Learning to design a minibinder for a DUF7147 protein

The target is a DUF7147 domain-containing protein from Bacillales.

Target sequence: MPQQFIELGEGYGDVYELLEIIKTNQERFHQAFILTSTKEDKKVISLAVAFKPVGESKFMPIYICREGIPYHDEQPTKRQKMFEAQIEQLDRKAVVVEIKHSSIFSESKLFYQYLIGILRLNNYIPALA

Starting binder sequence: SSERIRELAEEFGDLFKDDAKKLGNDNFTEDEVKALARSFREFDGDGFLNGFSGFDDDEFDLFVDIFVRRFLQ

This is the structural model for those sequences.
Amino acid sequence: MPQQFIELGEGYGDVYELLEIIKTNQERFHQAFILTSTKEDKKVISLAVAFKPVGESKFMPIYICREGIPYHDEQPTKRQKMFEAQIEQLDRKAVVVEIKHSSIFSESKLFYQYLIGILRLNNYIPALA
Amino acid sequence: SSERIRELAEEFGDLFKDDAKKLGNDNFTEDEVKALARSFREFDGDGFLNGFSGFDDDEFDLFVDIFVRRFLQ
């Protein structure tokens, strides 16, 4: 089953949009992710949620707030806490995945193809049949 | 271009090799790695859905060959 990333933003006001999407589509929830990475020598977090396809749709949408939330090993930011709390309301827990940096990820399509590959390799999303 | 295909295949091969090792999984057969690489060019009935959709079949075959060699070395 193919996946498609839908970028909402870098994790500022778009985090609220992500939370609303989770609330509105709870019945199709598949998996939530906290993706840790390095951007410009700073550790950052992406927040993402994969949903089951709608109706006859042939793809799994994955909504993402990309790499705009600071990573703090002592204390999560308010935005990360809000995300985790929303996922806990579903009796679920976000999976933490460390992702690598590459200069090719300046092209968003390559970045998202890498993410799809990593999430499939870890069995967090379905592979193609 | 073949230069860009080689760069992408080598970089992706290295990235996924390292991630497979982190999982403790070093039992991939050549056919399994080919299947992984082939999945990068997904199809939705109207065309490809990702950044590999610009490759023709020969270009993508080259990508797969290099990726598999890099992943398994």

All structures and changes in binding described here are computed predictions, unconfirmed by measurement.

The first trial is D18H/N25K. The binder's Asp18, in its first helix, forms a salt bridge with target Lys100, while its loop residue Asn25 has no lasting contact. What would you predict for target engagement? Probably stronger engagement, and this variant becomes the current lead. His18 rests against Lys100, and Lys25 hydrogen-bonds to the backbone of target Leu121. Lysine's longer reach may help, but neither edit can be credited alone.

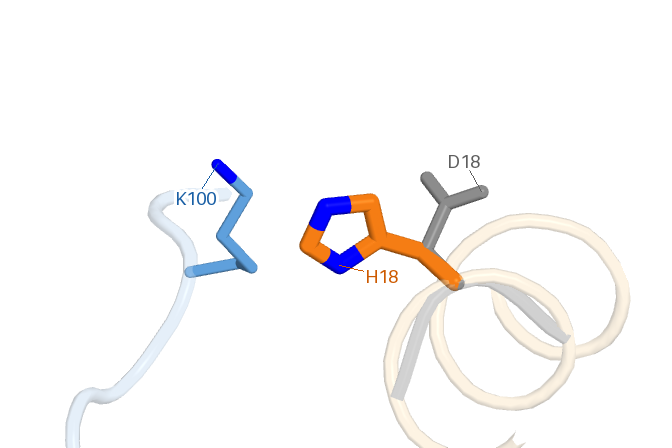
D18H beside target Lys100, with the old side chain gray, the new one orange and the target blue. Here and below, any dashes link polar atoms that lie close in one sampled model; the discussion ignores those that don't recur across predictions.

The next trial is S39F. Ser39, in the binder's second helix, only grazes target Gln113, Arg120 and Leu128. Might this variant be expected to bind more poorly? Yes, much poorer binding is expected, and the edit is dropped. The binder has no reliable modelled position on the target, so there are no new contacts to inspect. The site may have too little room for a ring.

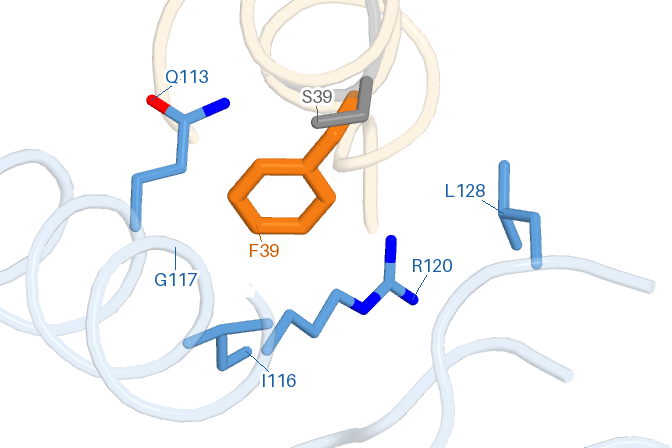
S39F with target Gln113, Arg120 and Leu128.

Leu15, in the binder's first helix, lies against target Lys100, Phe105 and Tyr114. How does L15N change affinity? It probably lowers it sharply, so leucine stays. Asn15 keeps Lys100 and Tyr114, with a backbone hydrogen bond to the latter, but loses Phe105. The binder shifts, giving up contacts with target Ile104, Ile118 and Leu121. A polar amide seems a poor match for this aromatic patch.

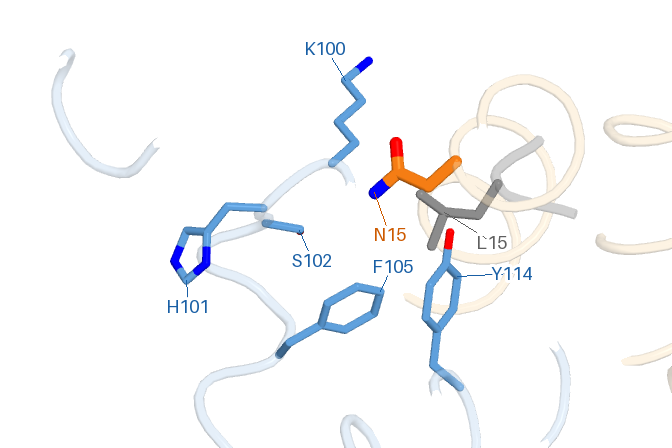
L15N among target Lys100, Phe105 and Tyr114.

S39V/D44Y changes the binder's Ser39, near target Gln113, Arg120 and Leu128, and its loop residue Asp44, which brushes target Lys58 and Phe59. Does this strengthen binding? No, predicted binding gets far weaker, and the current lead stands. Again, no dependable arrangement of the complex emerges. Position 39 may need something small and polar, though Tyr44 could also be responsible.

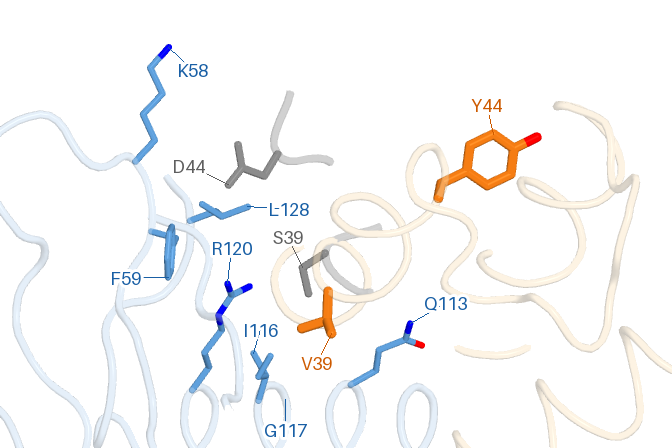
S39V/D44Y with target Lys58, Phe59, Gln113, Arg120 and Leu128.

E11G/K22R alters the binder's first helix. Glu11 hydrogen-bonds to target Ser102 and touches Ile104, while Lys22 forms a salt bridge with target Glu98. Would this disrupt binding? Yes, severe disruption is predicted, and both edits are discarded. Gly11 hardly reaches Ile104, and Arg22 scarcely meets Glu98. Losing both polar links is a plausible cause, and glycine also tends to loosen helices.

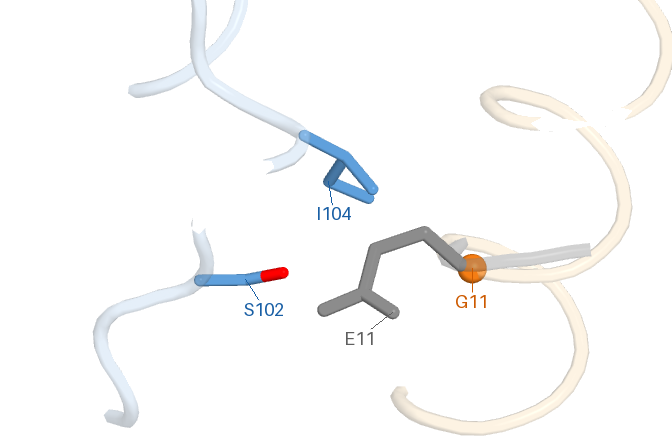
E11G beside target Ser102 and Ile104.

In L15F/E42Y, one edit replaces the binder's Leu15, against target Lys100, Phe105 and Tyr114. The other replaces loop residue Glu42, which touches target Pro2 and Leu128 and forms a salt bridge with Arg120. What follows for target engagement? Probably far weaker engagement, so neither is kept. Phe15 retains leucine's partners and adds Ser102, but Tyr42 holds no contact. The lost salt bridge is a suspect, although the larger residue at 15 may also fit awkwardly.

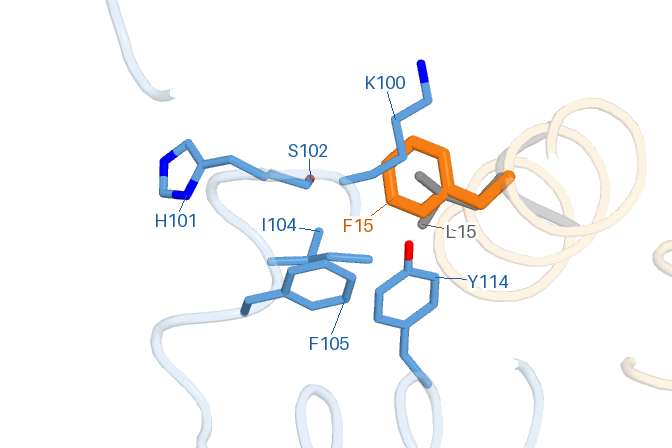
L15F among target Lys100, Ser102, Phe105 and Tyr114.

K25N/F52L changes two binder loop residues: Lys25, bonded to the backbone of target Leu121, and Phe52, which leans on target Leu110 and Gln113. Should we expect poorer binding? Yes, far poorer binding is expected, and the current lead remains. The modelled binder finds no convincing placement. Two separate footholds may have been weakened together, and their shares cannot be separated.

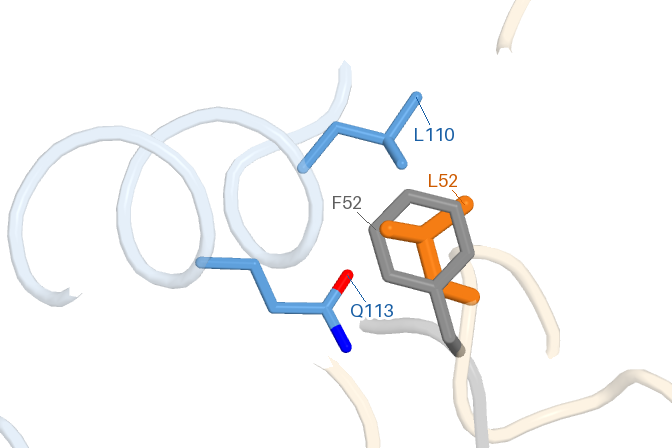
F52L beside target Leu110 and Gln113.

E11L/A20M edits the binder's first helix, where Glu11 bonds to target Ser102 and touches Ile104, and Ala20 just brushes target Leu121. What happens to affinity? It probably falls steeply, and the pair is set aside. Leu11 keeps only Ile104, while Met20 reaches Ile118 and Leu121. The binder's Arg4 loses its salt bridge with target Glu107, and its Leu8 leaves Ile104. The added nonpolar contact apparently cannot offset these losses. Both replacements of Glu11 forfeit the Ser102 bond, but neither is tested alone.

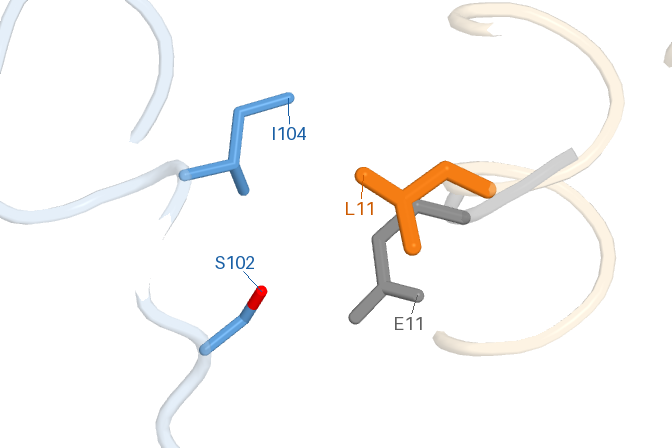
E11L beside target Ser102 and Ile104.

L15V/F52L shrinks the binder's Leu15, against target Lys100, Phe105 and Tyr114, and its Phe52, against target Leu110 and Gln113. Does this tighten binding? No, it is predicted to become much weaker, and both original residues stay. Val15 no longer reaches Phe105, and Leu52 no longer reaches Gln113. Both remain hydrophobic, so the likely problem is size or shape at one or both sites.

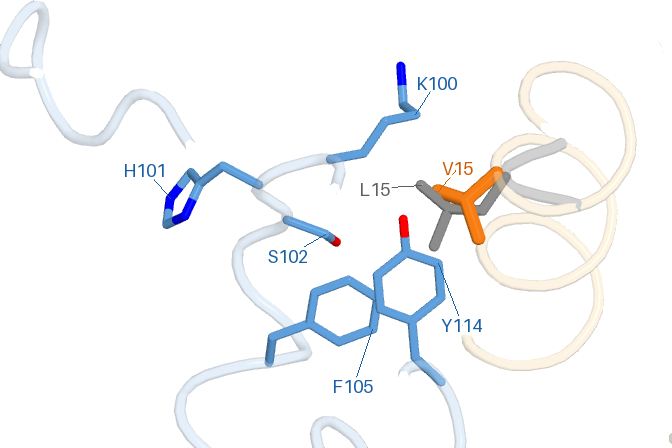
L15V among target Lys100, Phe105 and Tyr114.

The next trial is D19E/G54D. Asp19, in the binder's first helix, hydrogen-bonds to target Tyr114 and touches Ile118, while binder loop residue Gly54 has no regular partner. Would this disrupt binding? No, it is predicted to enhance binding, and the variant becomes the current lead. Glu19 lies along Ile118 and Leu121 and hydrogen-bonds to Asn122. Asp54 shows no stable contact here, and the binder's Lys22 loses its salt bridge with target Glu98. Glutamate's extra carbon plausibly improves reach, but Asp54 may contribute too.

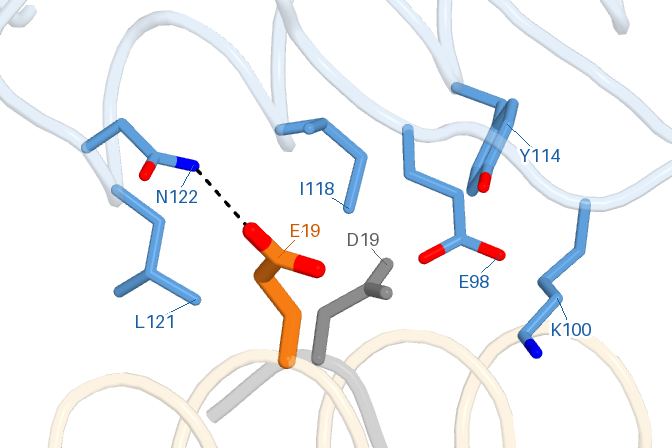
D19E among target Tyr114, Ile118, Leu121 and Asn122.

E7K/F52I replaces Glu7, which touches target Ile104 from the binder's first helix, and the binder's Phe52, against target Leu110 and Gln113. What consequence would you predict for engagement? Probably little change, and the current lead is retained. Lys7 only skims Ile104, and Ile52 only skims Leu110. The contacts do not explain why this is tolerated when both Leu52 variants fare so badly. An aromatic ring at 52 seems dispensable in at least this combination.

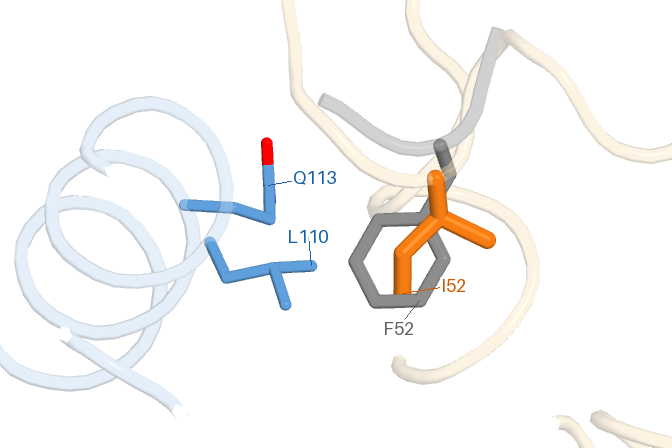
F52I beside target Leu110 and Gln113.

E42D shortens the binder's Glu42, which touches only target Leu128 in this model of the current lead. Might the variant bind more poorly? No, predicted binding is similar, and the edit is not adopted. Asp42 touches Pro2 and Leu128 and forms a salt bridge with Arg120, as glutamate does in other models. Negative charge may matter more here than exact length.

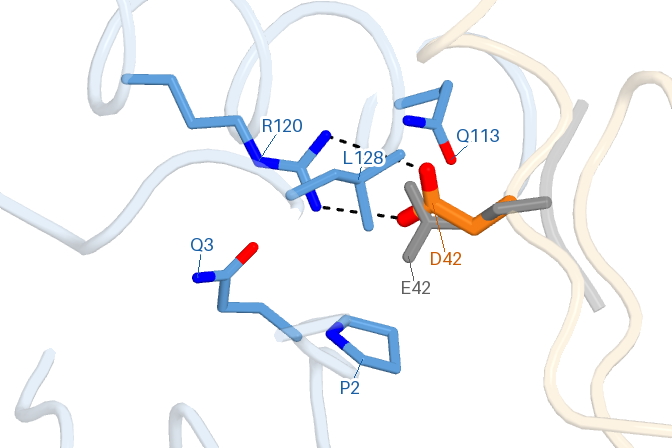
E42D among target Pro2, Arg120 and Leu128.

E7D/F16L acts on the binder's first helix, where Glu7 touches target Ile104 and Phe16 covers target Tyr114, Gly117 and Ile118. How does affinity respond? It probably drops, so both edits are left behind. Asp7 has little contact with Ile104, while Leu16 keeps the ring's partners and adds Leu121. A flat ring may better fill the space beside glycine, or aspartate may weaken the helix; the contacts do not settle it.

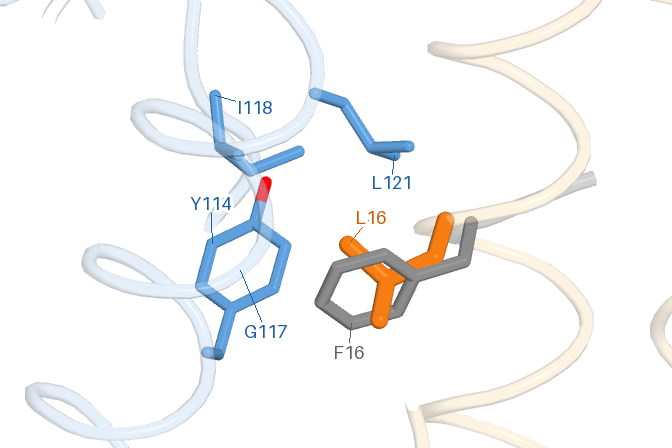
F16L among target Tyr114, Gly117, Ile118 and Leu121.

F52K changes only the binder's Phe52, which rests on target Leu110 and Gln113. Does it strengthen binding? No, the prediction is for far weaker binding, and phenylalanine stays. Lys52 keeps no contact with the target. A charged side chain probably suits the surface around Leu110 poorly. Still, Ile52 is tolerated with little contact and Leu52 appears only in much weaker variants, so hydrophobicity cannot be the whole explanation.

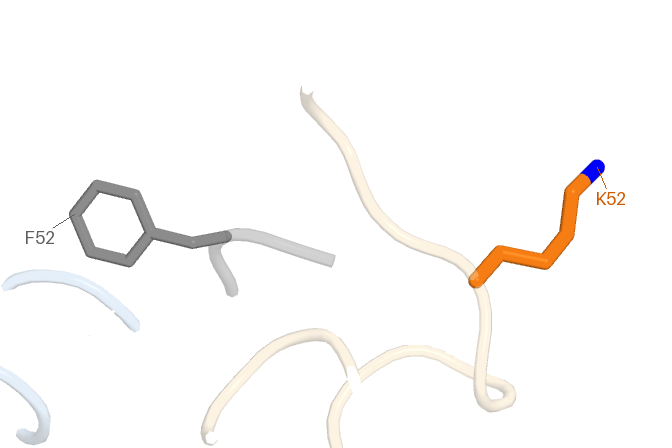
F52K, with the old binder laid onto the new pose and no target residue close enough to draw.

The binder's loop residue Phe28 makes only glancing contact with target Leu121. Would F28W disrupt binding? No, it should enhance binding according to the prediction, and this variant becomes the current lead. Trp28 settles against Leu121, and the binder's Phe12 gains contact with target Gln113. The larger ring probably covers hydrophobic surface that phenylalanine only just reaches.

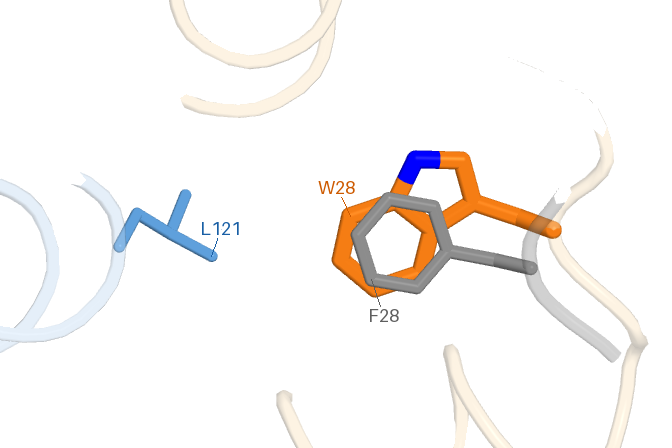
F28W beside target Leu121.

The following trial, W28E, replaces that same binder tryptophan lying against target Leu121. What would you predict for engagement? Probably weaker engagement, so tryptophan is kept. Glu28 has no persistent contact, and the binder's Phe12, His18 and Lys22 lose their links to target Gln113, Lys100 and Glu98, respectively. A carboxylate offers little to a leucine side chain, which supports the idea that this position benefits from nonpolar bulk.

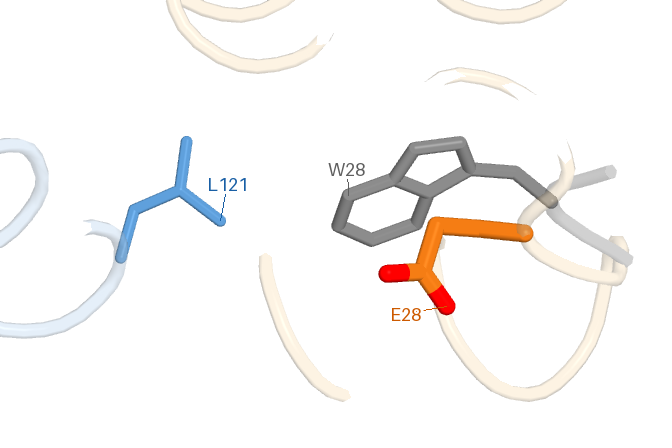
W28E beside target Leu121.

The binder's Glu19 lies along target Ile118 and Leu121 and hydrogen-bonds to Asn122. Might E19M be expected to bind more poorly? Yes, much poorer binding is expected, and glutamate remains. Met19 preserves both hydrophobic contacts but loses the hydrogen bond, and the binder's Phe40 leaves target Gln113. Since the earlier Asp19 also makes a hydrogen bond, this position seems to need a polar tip despite its greasy neighbours.

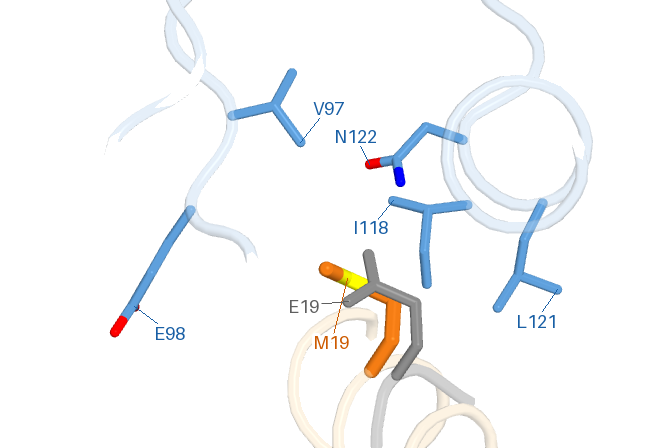
E19M among target Ile118, Leu121 and Asn122.

Phe40, in the binder's second helix, sits against target Gln113. How does F40Y change affinity? It probably lowers it, and the edit is not carried forward. Tyr40 keeps Gln113 and adds Gly117, while the binder's Phe43 replaces its Glu42 against target Pro2. The added hydroxyl forms no hydrogen bond with the target, so it may crowd the site or be buried without a partner.

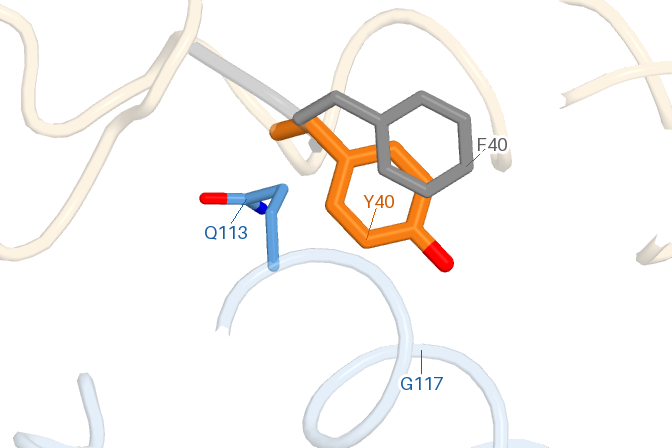
F40Y beside target Gln113 and Gly117.

L8P/E42D changes Leu8, which meets target Ile104 and Leu110 from the binder's first helix, and the binder's Glu42, which touches target Pro2 and Leu128 and pairs with Arg120. Does this strengthen binding? No, predicted binding gets far weaker, and the current lead holds. Pro8 has no lasting contact, Asp42 keeps only Leu128, and the binder's Arg4, His18 and Lys22 lose target contacts. Because E42D alone changed little in an earlier lead, proline is the likelier cause, probably by distorting the helix and removing a hydrophobic contact.

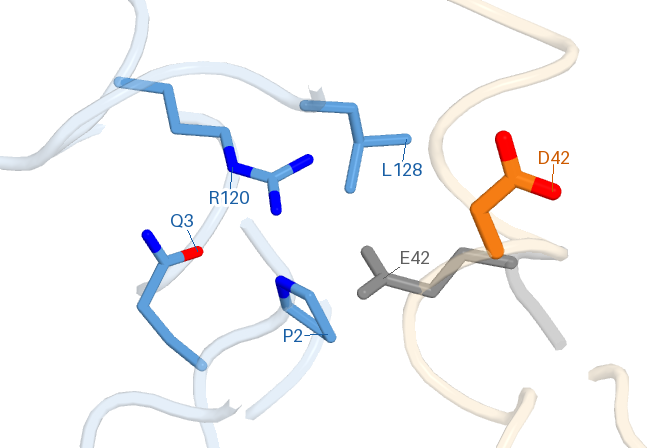
E42D among target Pro2, Arg120 and Leu128.

The best design overall is the lead that emerges from the F28W trial, carrying D18H/D19E/N25K/F28W/G54D. It is predicted to bind far better than the starting binder, and its interface is modelled with confidence. In this model, its Asp54 also forms a salt bridge with target Lys109.

Final binder sequence: SSERIRELAEEFGDLFKHEAKKLGKDNWTEDEVKALARSFREFDGDGFLNGFSDFDDDEFDLFVDIFVRRFLQ

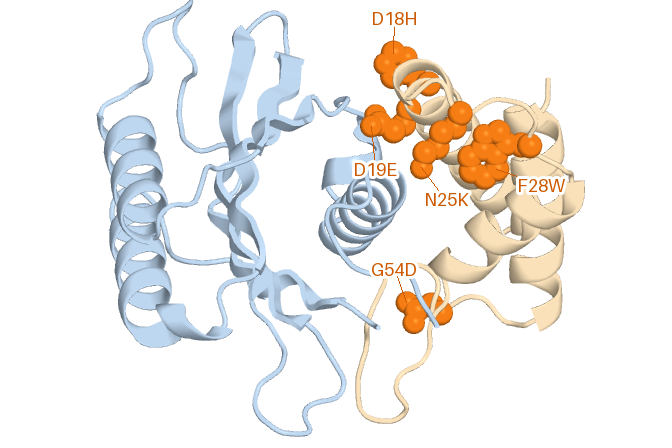
The whole final complex, with the target pale blue, the binder pale orange and side chains that differ from the start as orange spheres.

For this target, the predictions favor an unbroken first helix that lays the binder's Leu8, Phe12, Leu15 and Phe16 across the largely hydrophobic surface formed by target Ile104, Phe105, Leu110, Tyr114 and Ile118. Leucine at 15 fares better than every alternative tried, though only asparagine is tested alone. The binder's loops do well with tryptophan at 28 against target Leu121 and phenylalanine at 52 against target Leu110 and Gln113, where isoleucine may also serve. In the second helix, the predictions favor keeping a small serine at 39 and phenylalanine at 40.

Around that core, they favor polar groups that reach specific partners. The best supported is the binder's Glu19, bonded to target Asn122. Evidence from combined edits also points to the binder's Glu11 at target Ser102, its Lys25 at the backbone of target Leu121, and either acidic residue at 42 facing target Arg120. The predictions argue against proline in the first helix, bulk at 39, a hydroxyl at 40, glutamate at 28, lysine at 52, and trading a hydrogen bond at 19 for a purely nonpolar side chain.